Student: The target is bacterial small ribosomal subunit protein uS19: MAEKEIFVEPKLLKRITNMNEKGEKFLIKTWSRRSSVIQEMVGHTIAVYNGRIHVPVYVTRDMTGHKLGEFAPTRTFRGHGSKSKERSKAQK

The starting nanobody, numbered sequentially, is: QLQLVESGGGLVQAGGSMRLSCAASGTIWRALTGWHRQAPGKQRELVARITRRWPHYDDSVKGRFTISRDNTKNTVYLQMNSLKVEDTAVYYCAALFDDEEIERRLIEYWGQGTQVTVSS

Tutor: Every structure and binding outcome here is a computer prediction rather than a measurement.

Student: I only have budget for variants that improve binding. Does the binder's Trp29→Gln with Leu106→Ile qualify?

Tutor: Trp29 rests against the target's Pro73, Arg75 and Arg78, and Leu106 against its Leu27 and Pro56. The pair doesn't qualify; predicted binding goes down. The variant cannot be placed reliably, so contacts don't explain the loss, and neither swap can be singled out.

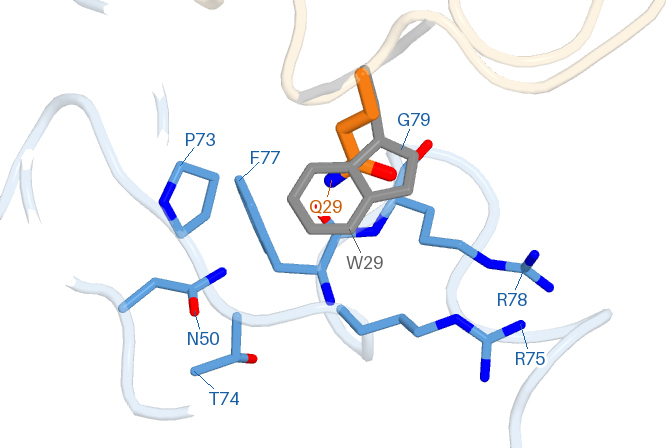
Trp29→Gln overlaid on the baseline pose, with the old side chain gray, the new one orange, and target residues including Pro73, Arg75 and Arg78 blue. In every panel, a dashed line is a polar contact in that particular model; a bond that most other predictions lack is treated as absent in the text.

Student: True or false: Trp29→Glu alone makes a weaker binder.

Tutor: This removes the same ring from the target's Pro73, Arg75 and Arg78. False; predicted binding barely shifts, and the start remains the baseline. Glu29 meets target Thr76 instead, while binder Arg30 comes near the target's similarly charged Arg52. The tryptophan seems dispensable.

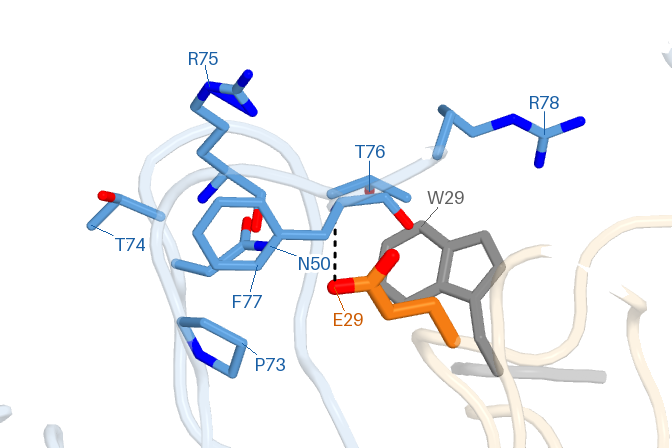
Trp29→Glu beside target Pro73, Arg75, Thr76 and Arg78.

Student: Is it true that Arg30→Asn would leave binding unaffected?

Tutor: Arg30, in CDR1, lies against target Ile53 and Val55. No, binding is predicted to rise, and this becomes the baseline. Asn30 keeps the Ile53 contact, and its neutral side chain may ease repulsion from the target's Arg52.

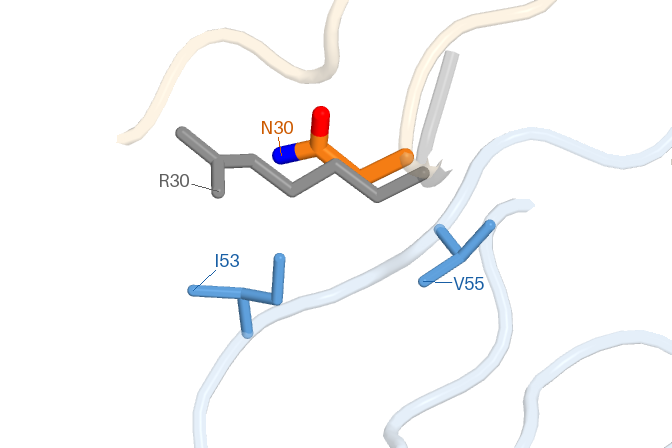
Arg30→Asn beside target Ile53 and Val55.

Student: How would Thr51→Gln change engagement with the target?

Tutor: Thr51, in CDR2, touches target Val57 and hydrogen-bonds to the backbone of neighbouring Tyr58. The swap greatly weakens modelled engagement. Gln51 bonds to the target's Phe71 backbone instead, the pose shifts, and binder Asp98 loses its salt bridge to target Lys29. Glutamine is probably too long for the original fit.

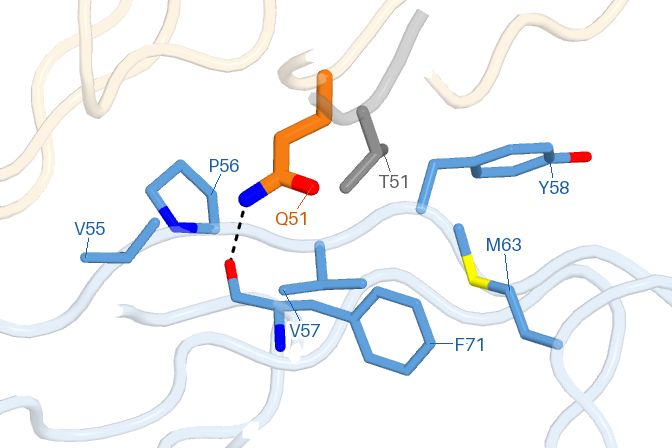
Thr51→Gln beside target Val57, Tyr58 and Phe71.

Student: Does Glu103→Gln earn a place in my budget?

Tutor: Glu103, in CDR3, only grazes target Lys29. The swap doesn't qualify; expected binding falls. Gln103 finds no stable partner, the binder moves, and its Asp98 bridge to Lys29 breaks. The negative charge may help position the loop despite so little contact.

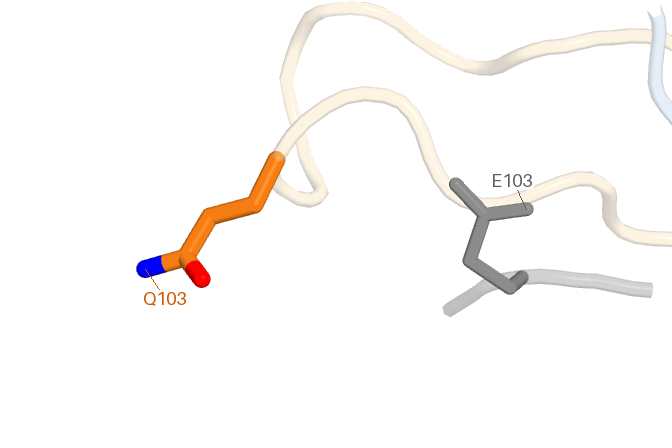
Glu103→Gln, with the baseline overlaid on the variant's pose.

Student: True or false: Arg49→Tyr weakens binding.

Tutor: Arg49, in CDR2, leans on target Tyr58. True, predicted binding becomes much weaker. No dependable pose emerges, so a poor fit for the rigid ring is only a guess.

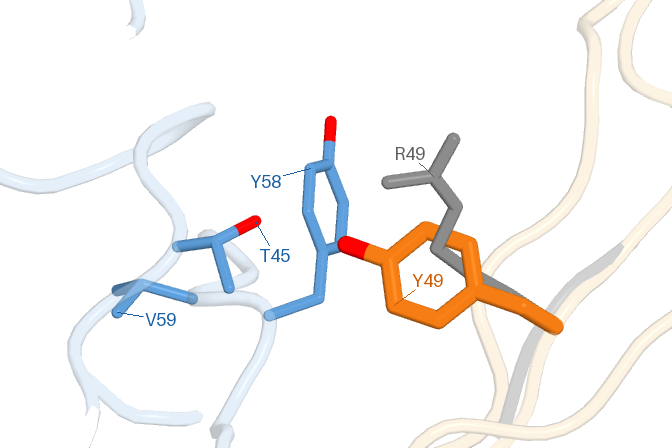
Arg49→Tyr overlaid on the baseline pose, near target Thr45, Tyr58 and Val59.

Student: Would Arg105→Tyr leave binding unaffected?

Tutor: Arg105, in CDR3, just brushes target Leu27. No, computed binding drops. In a shifted pose, Tyr105 meets target Lys89 and binder Glu101 forms a salt bridge with target Arg87. These contacts apparently don't make up for the rearrangement.

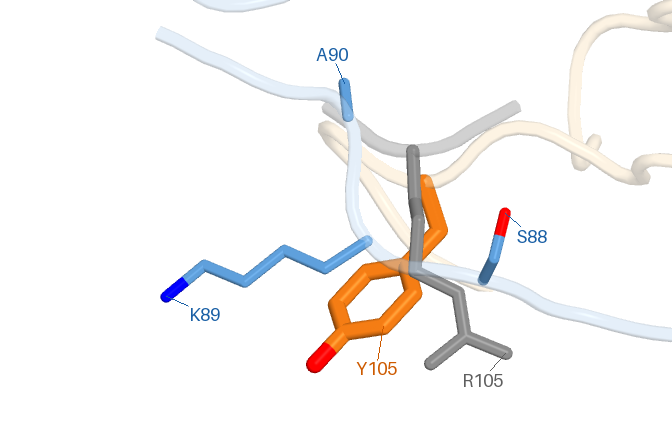
Arg105→Tyr in the variant's pose, near target Ser88, Lys89 and Ala90.

Student: What does His56→Tyr do to engagement?

Tutor: His56, in CDR2, sits against target Tyr58 and Thr60. The swap weakens predicted engagement. Tyr56 touches the same residues, so the contacts don't explain why.

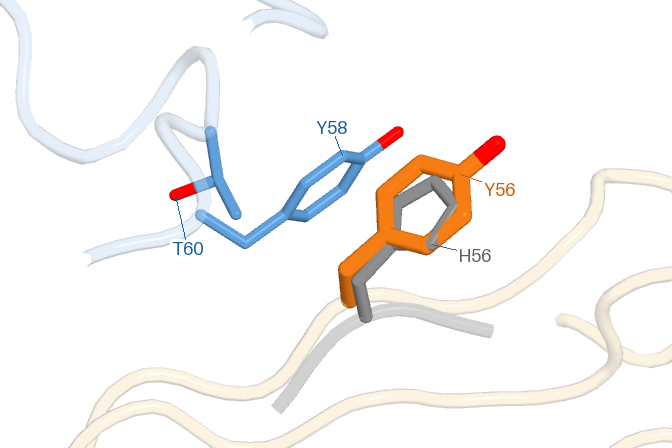
His56→Tyr beside target Tyr58 and Thr60.

Student: I can only fund improvements. Does Trp54→Arg qualify?

Tutor: Trp54, in CDR2, nestles among target Met63, His66 and Phe71. The swap doesn't qualify; predicted binding falls sharply, with no trustworthy pose. This largely nonpolar patch probably suits a broad aromatic ring much better than a charge.

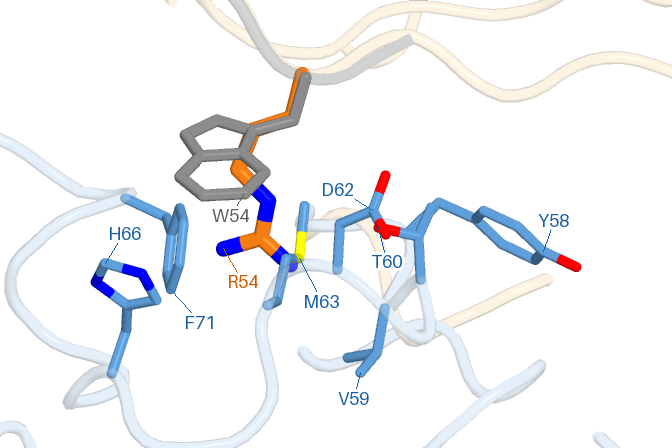
Trp54→Arg overlaid on the baseline pose, near target Met63, His66 and Phe71.

Student: True or false: the binder's Arg52→Tyr makes it weaker.

Tutor: This CDR2 arginine hydrogen-bonds to the target's Glu70 backbone and touches its Pro73. False, it becomes a stronger binder in the prediction, and Tyr52 joins Asn30 in the baseline. The hydrogen bond goes but the Pro73 contact stays, plausibly because an aromatic face fits well against proline's ring.

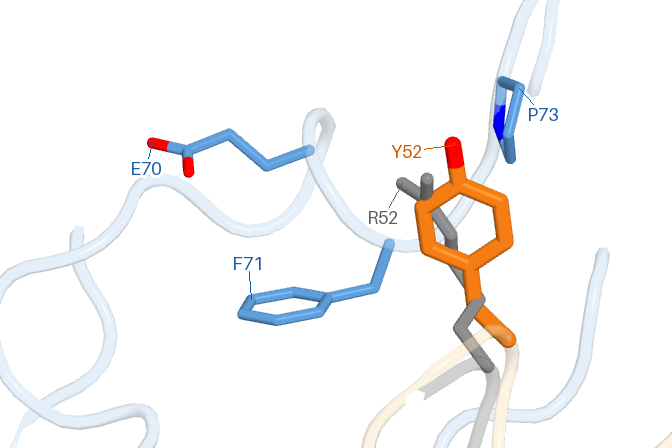
Binder Arg52→Tyr beside target Glu70, Phe71 and Pro73.

Student: Is it true that Arg104→Glu would make no difference?

Tutor: Arg104, in CDR3, lies against target Phe26. No, modelled binding drops. Glu104 gains a salt bridge to the target's Arg15, contact with its Leu27 and a hydrogen bond to its Lys29 backbone. However, the Phe26 contact disappears and binder Asp98 leaves target Ala47, which may outweigh those gains.

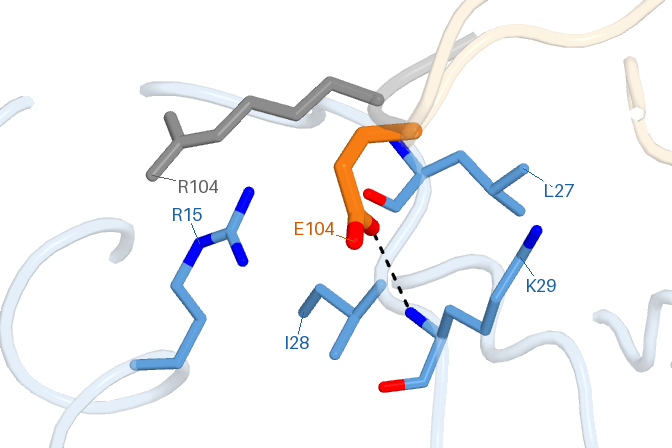
Arg104→Glu in the variant's pose, near target Arg15, Leu27 and Lys29.

Student: How would Trp29→Glu together with Asp98→Ala change engagement?

Tutor: In this baseline Trp29 touches target Phe77. Asp98, in CDR3, bridges to the target's Lys29 and contacts its Ala47 and His54. The pair greatly strengthens predicted engagement, and both swaps enter the baseline.

Glu29 skims target Arg75, while Ala98 stays against His54. Binder Asn30 gains a hydrogen bond to target Asn50, binder Glu100 reaches target Ile53, and binder Thr51 moves its hydrogen bond from the target's Tyr58 backbone to that of Pro56. A small, neutral residue at 98 may let the loops settle better. Still, Trp29→Glu alone was neutral only on an earlier baseline, so the credit belongs to the pair.

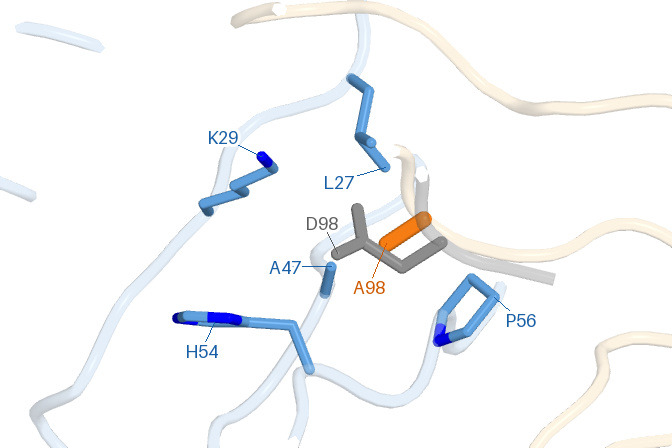
Asp98→Ala beside target Lys29, Ala47 and His54.

Student: Does Arg49→Asn qualify for my budget?

Tutor: Arg49 still leans on target Tyr58. The swap doesn't qualify; predicted binding is flat, so the baseline stands. Asn49 keeps that contact, though binder Asn30 loses its bond to target Asn50. Positive charge seems unnecessary here, suggesting that tyrosine's earlier problem is shape.

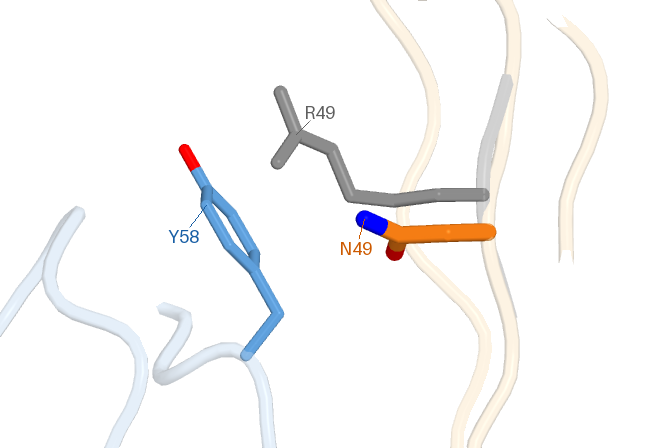
Arg49→Asn beside target Tyr58.

Student: True or false: Tyr52→Arg with His56→Tyr gives a weaker binder.

Tutor: Tyr52 rests on the target's Pro73, and His56 on its Tyr58 and Thr60. True, it is predicted to be weaker. Those contacts persist, and binder Arg52 regains its bond to target Glu70. Binder Asn30 loses target Asn50, and binder Thr51 bonds to the Tyr58 backbone again. Each swap goes against an earlier single-swap result, so both may contribute.

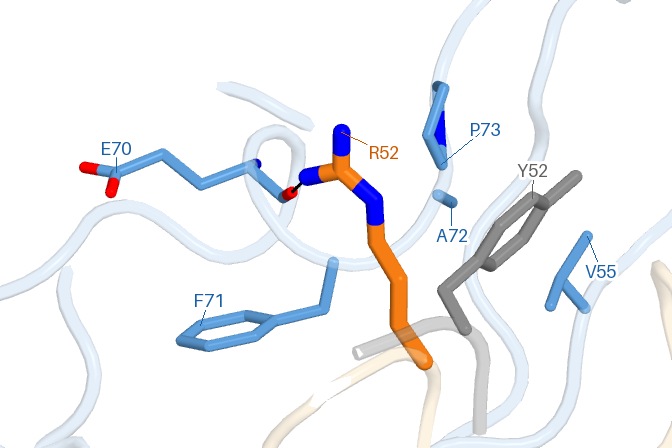
Binder Tyr52→Arg beside target Glu70, Phe71 and Pro73.

Student: Would Thr51→Asn with Glu100→Gly leave binding unaffected?

Tutor: Thr51 bonds to the target's Pro56 backbone and touches its Val57. Glu100, in CDR3, lies against target Ile53 and His54, hydrogen-bonding to that histidine's backbone and side chain. No, computed binding drops steeply.

Asn51 contacts target Val57, Tyr58 and Met63 and bonds to the Tyr58 backbone, while Gly100 hardly reaches target Lys29. Binder Glu103 gains a salt bridge to target Arg15. Losing the hold on His54 is a plausible cause, but the swaps aren't tested separately.

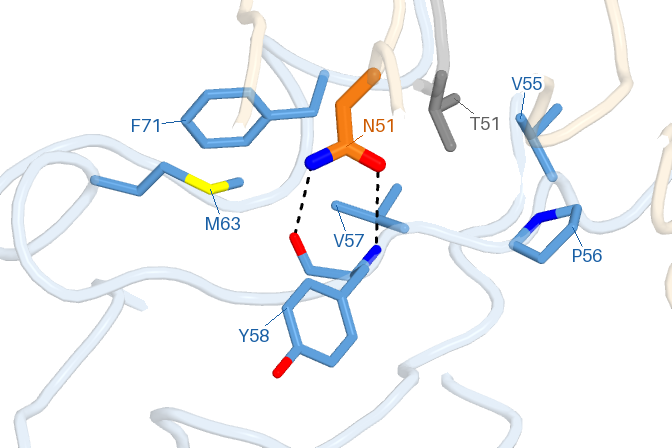
Thr51→Asn beside target Pro56, Val57, Tyr58 and Met63.

Student: How would Ile102→Val change engagement?

Tutor: Ile102, in CDR3, makes only glancing contact with target Lys29. Modelled engagement is essentially unchanged, and the baseline stays. Valine is equally peripheral, so the missing carbon probably matters little.

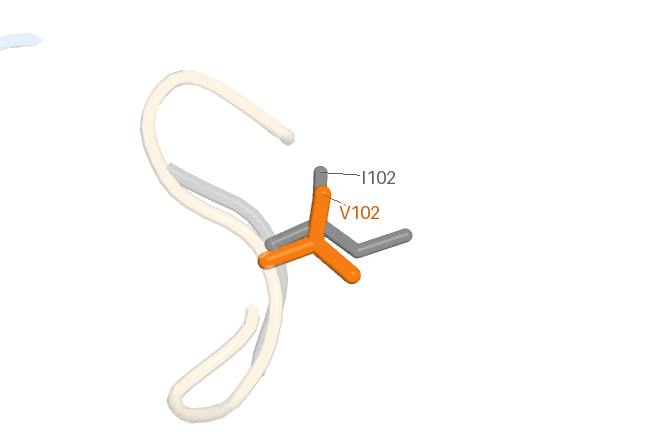
Ile102→Val on the binder.

Student: On my improvements-only budget, does Asn30→Ser with Glu103→Tyr qualify?

Tutor: Asn30 hydrogen-bonds to the target's Asn50 and touches its Ile53 and Val55, while Glu103 grazes its Arg15 and Lys29. The pair doesn't qualify; predicted binding goes far down. Ser30 retains only Ile53, and Tyr103 has no lasting contact. Both the shorter side chain at 30 and the lost charge at 103 could matter.

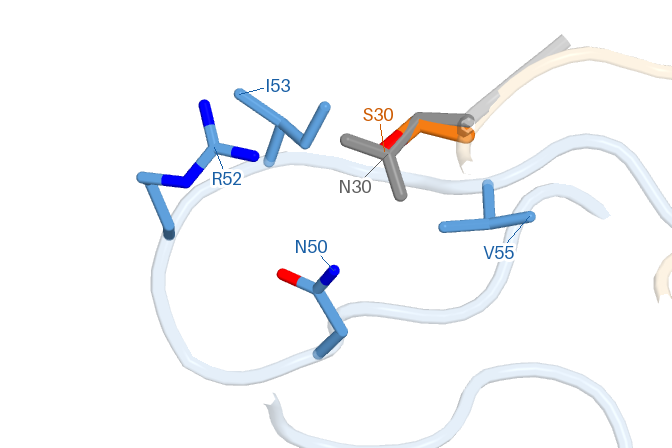
Asn30→Ser beside target Asn50, Arg52, Ile53 and Val55.

Student: Which design comes out best overall?

Tutor: The one carrying Trp29→Glu, Arg30→Asn, Arg52→Tyr and Asp98→Ala, predicted to bind far better than the start: QLQLVESGGGLVQAGGSMRLSCAASGTIENALTGWHRQAPGKQRELVARITYRWPHYDDSVKGRFTISRDNTKNTVYLQMNSLKVEDTAVYYCAALFADEEIERRLIEYWGQGTQVTVSS

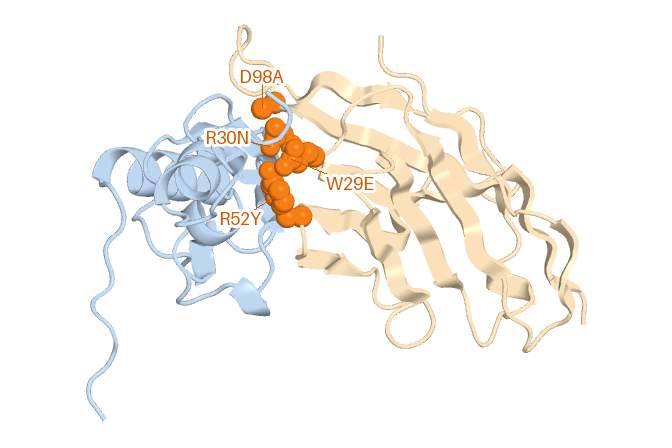
The final complex, with the target pale blue, the binder pale orange, and side chains that differ from the start as orange spheres.

Student: What does this target want from a binder?

Tutor: The predictions favor close contact along the target's Ile53 to Tyr58 stretch. The binder supplies it with a neutral, hydrogen-bonding Asn30, a compact Thr51, histidine at 56, and Glu100 holding target His54. Small Ala98 is favored when paired with Glu29. Binder Leu32 and Leu106 add nonpolar contact around target Pro56, though neither is varied alone.

Around that stretch, they favor aromatic binder residues, with Trp54 against target Met63, His66 and Phe71, and Tyr52 against target Pro73. They also favor keeping the binder's Glu103, Arg104 and Arg105.

In the binder, they disfavor arginine at 30, 52 or 54, glutamine at 51 or 103, and tyrosine at 49, 56 or 105. Salt bridges alone are a poor guide: Glu104 adds one and predicted binding falls, while the best design gives one up.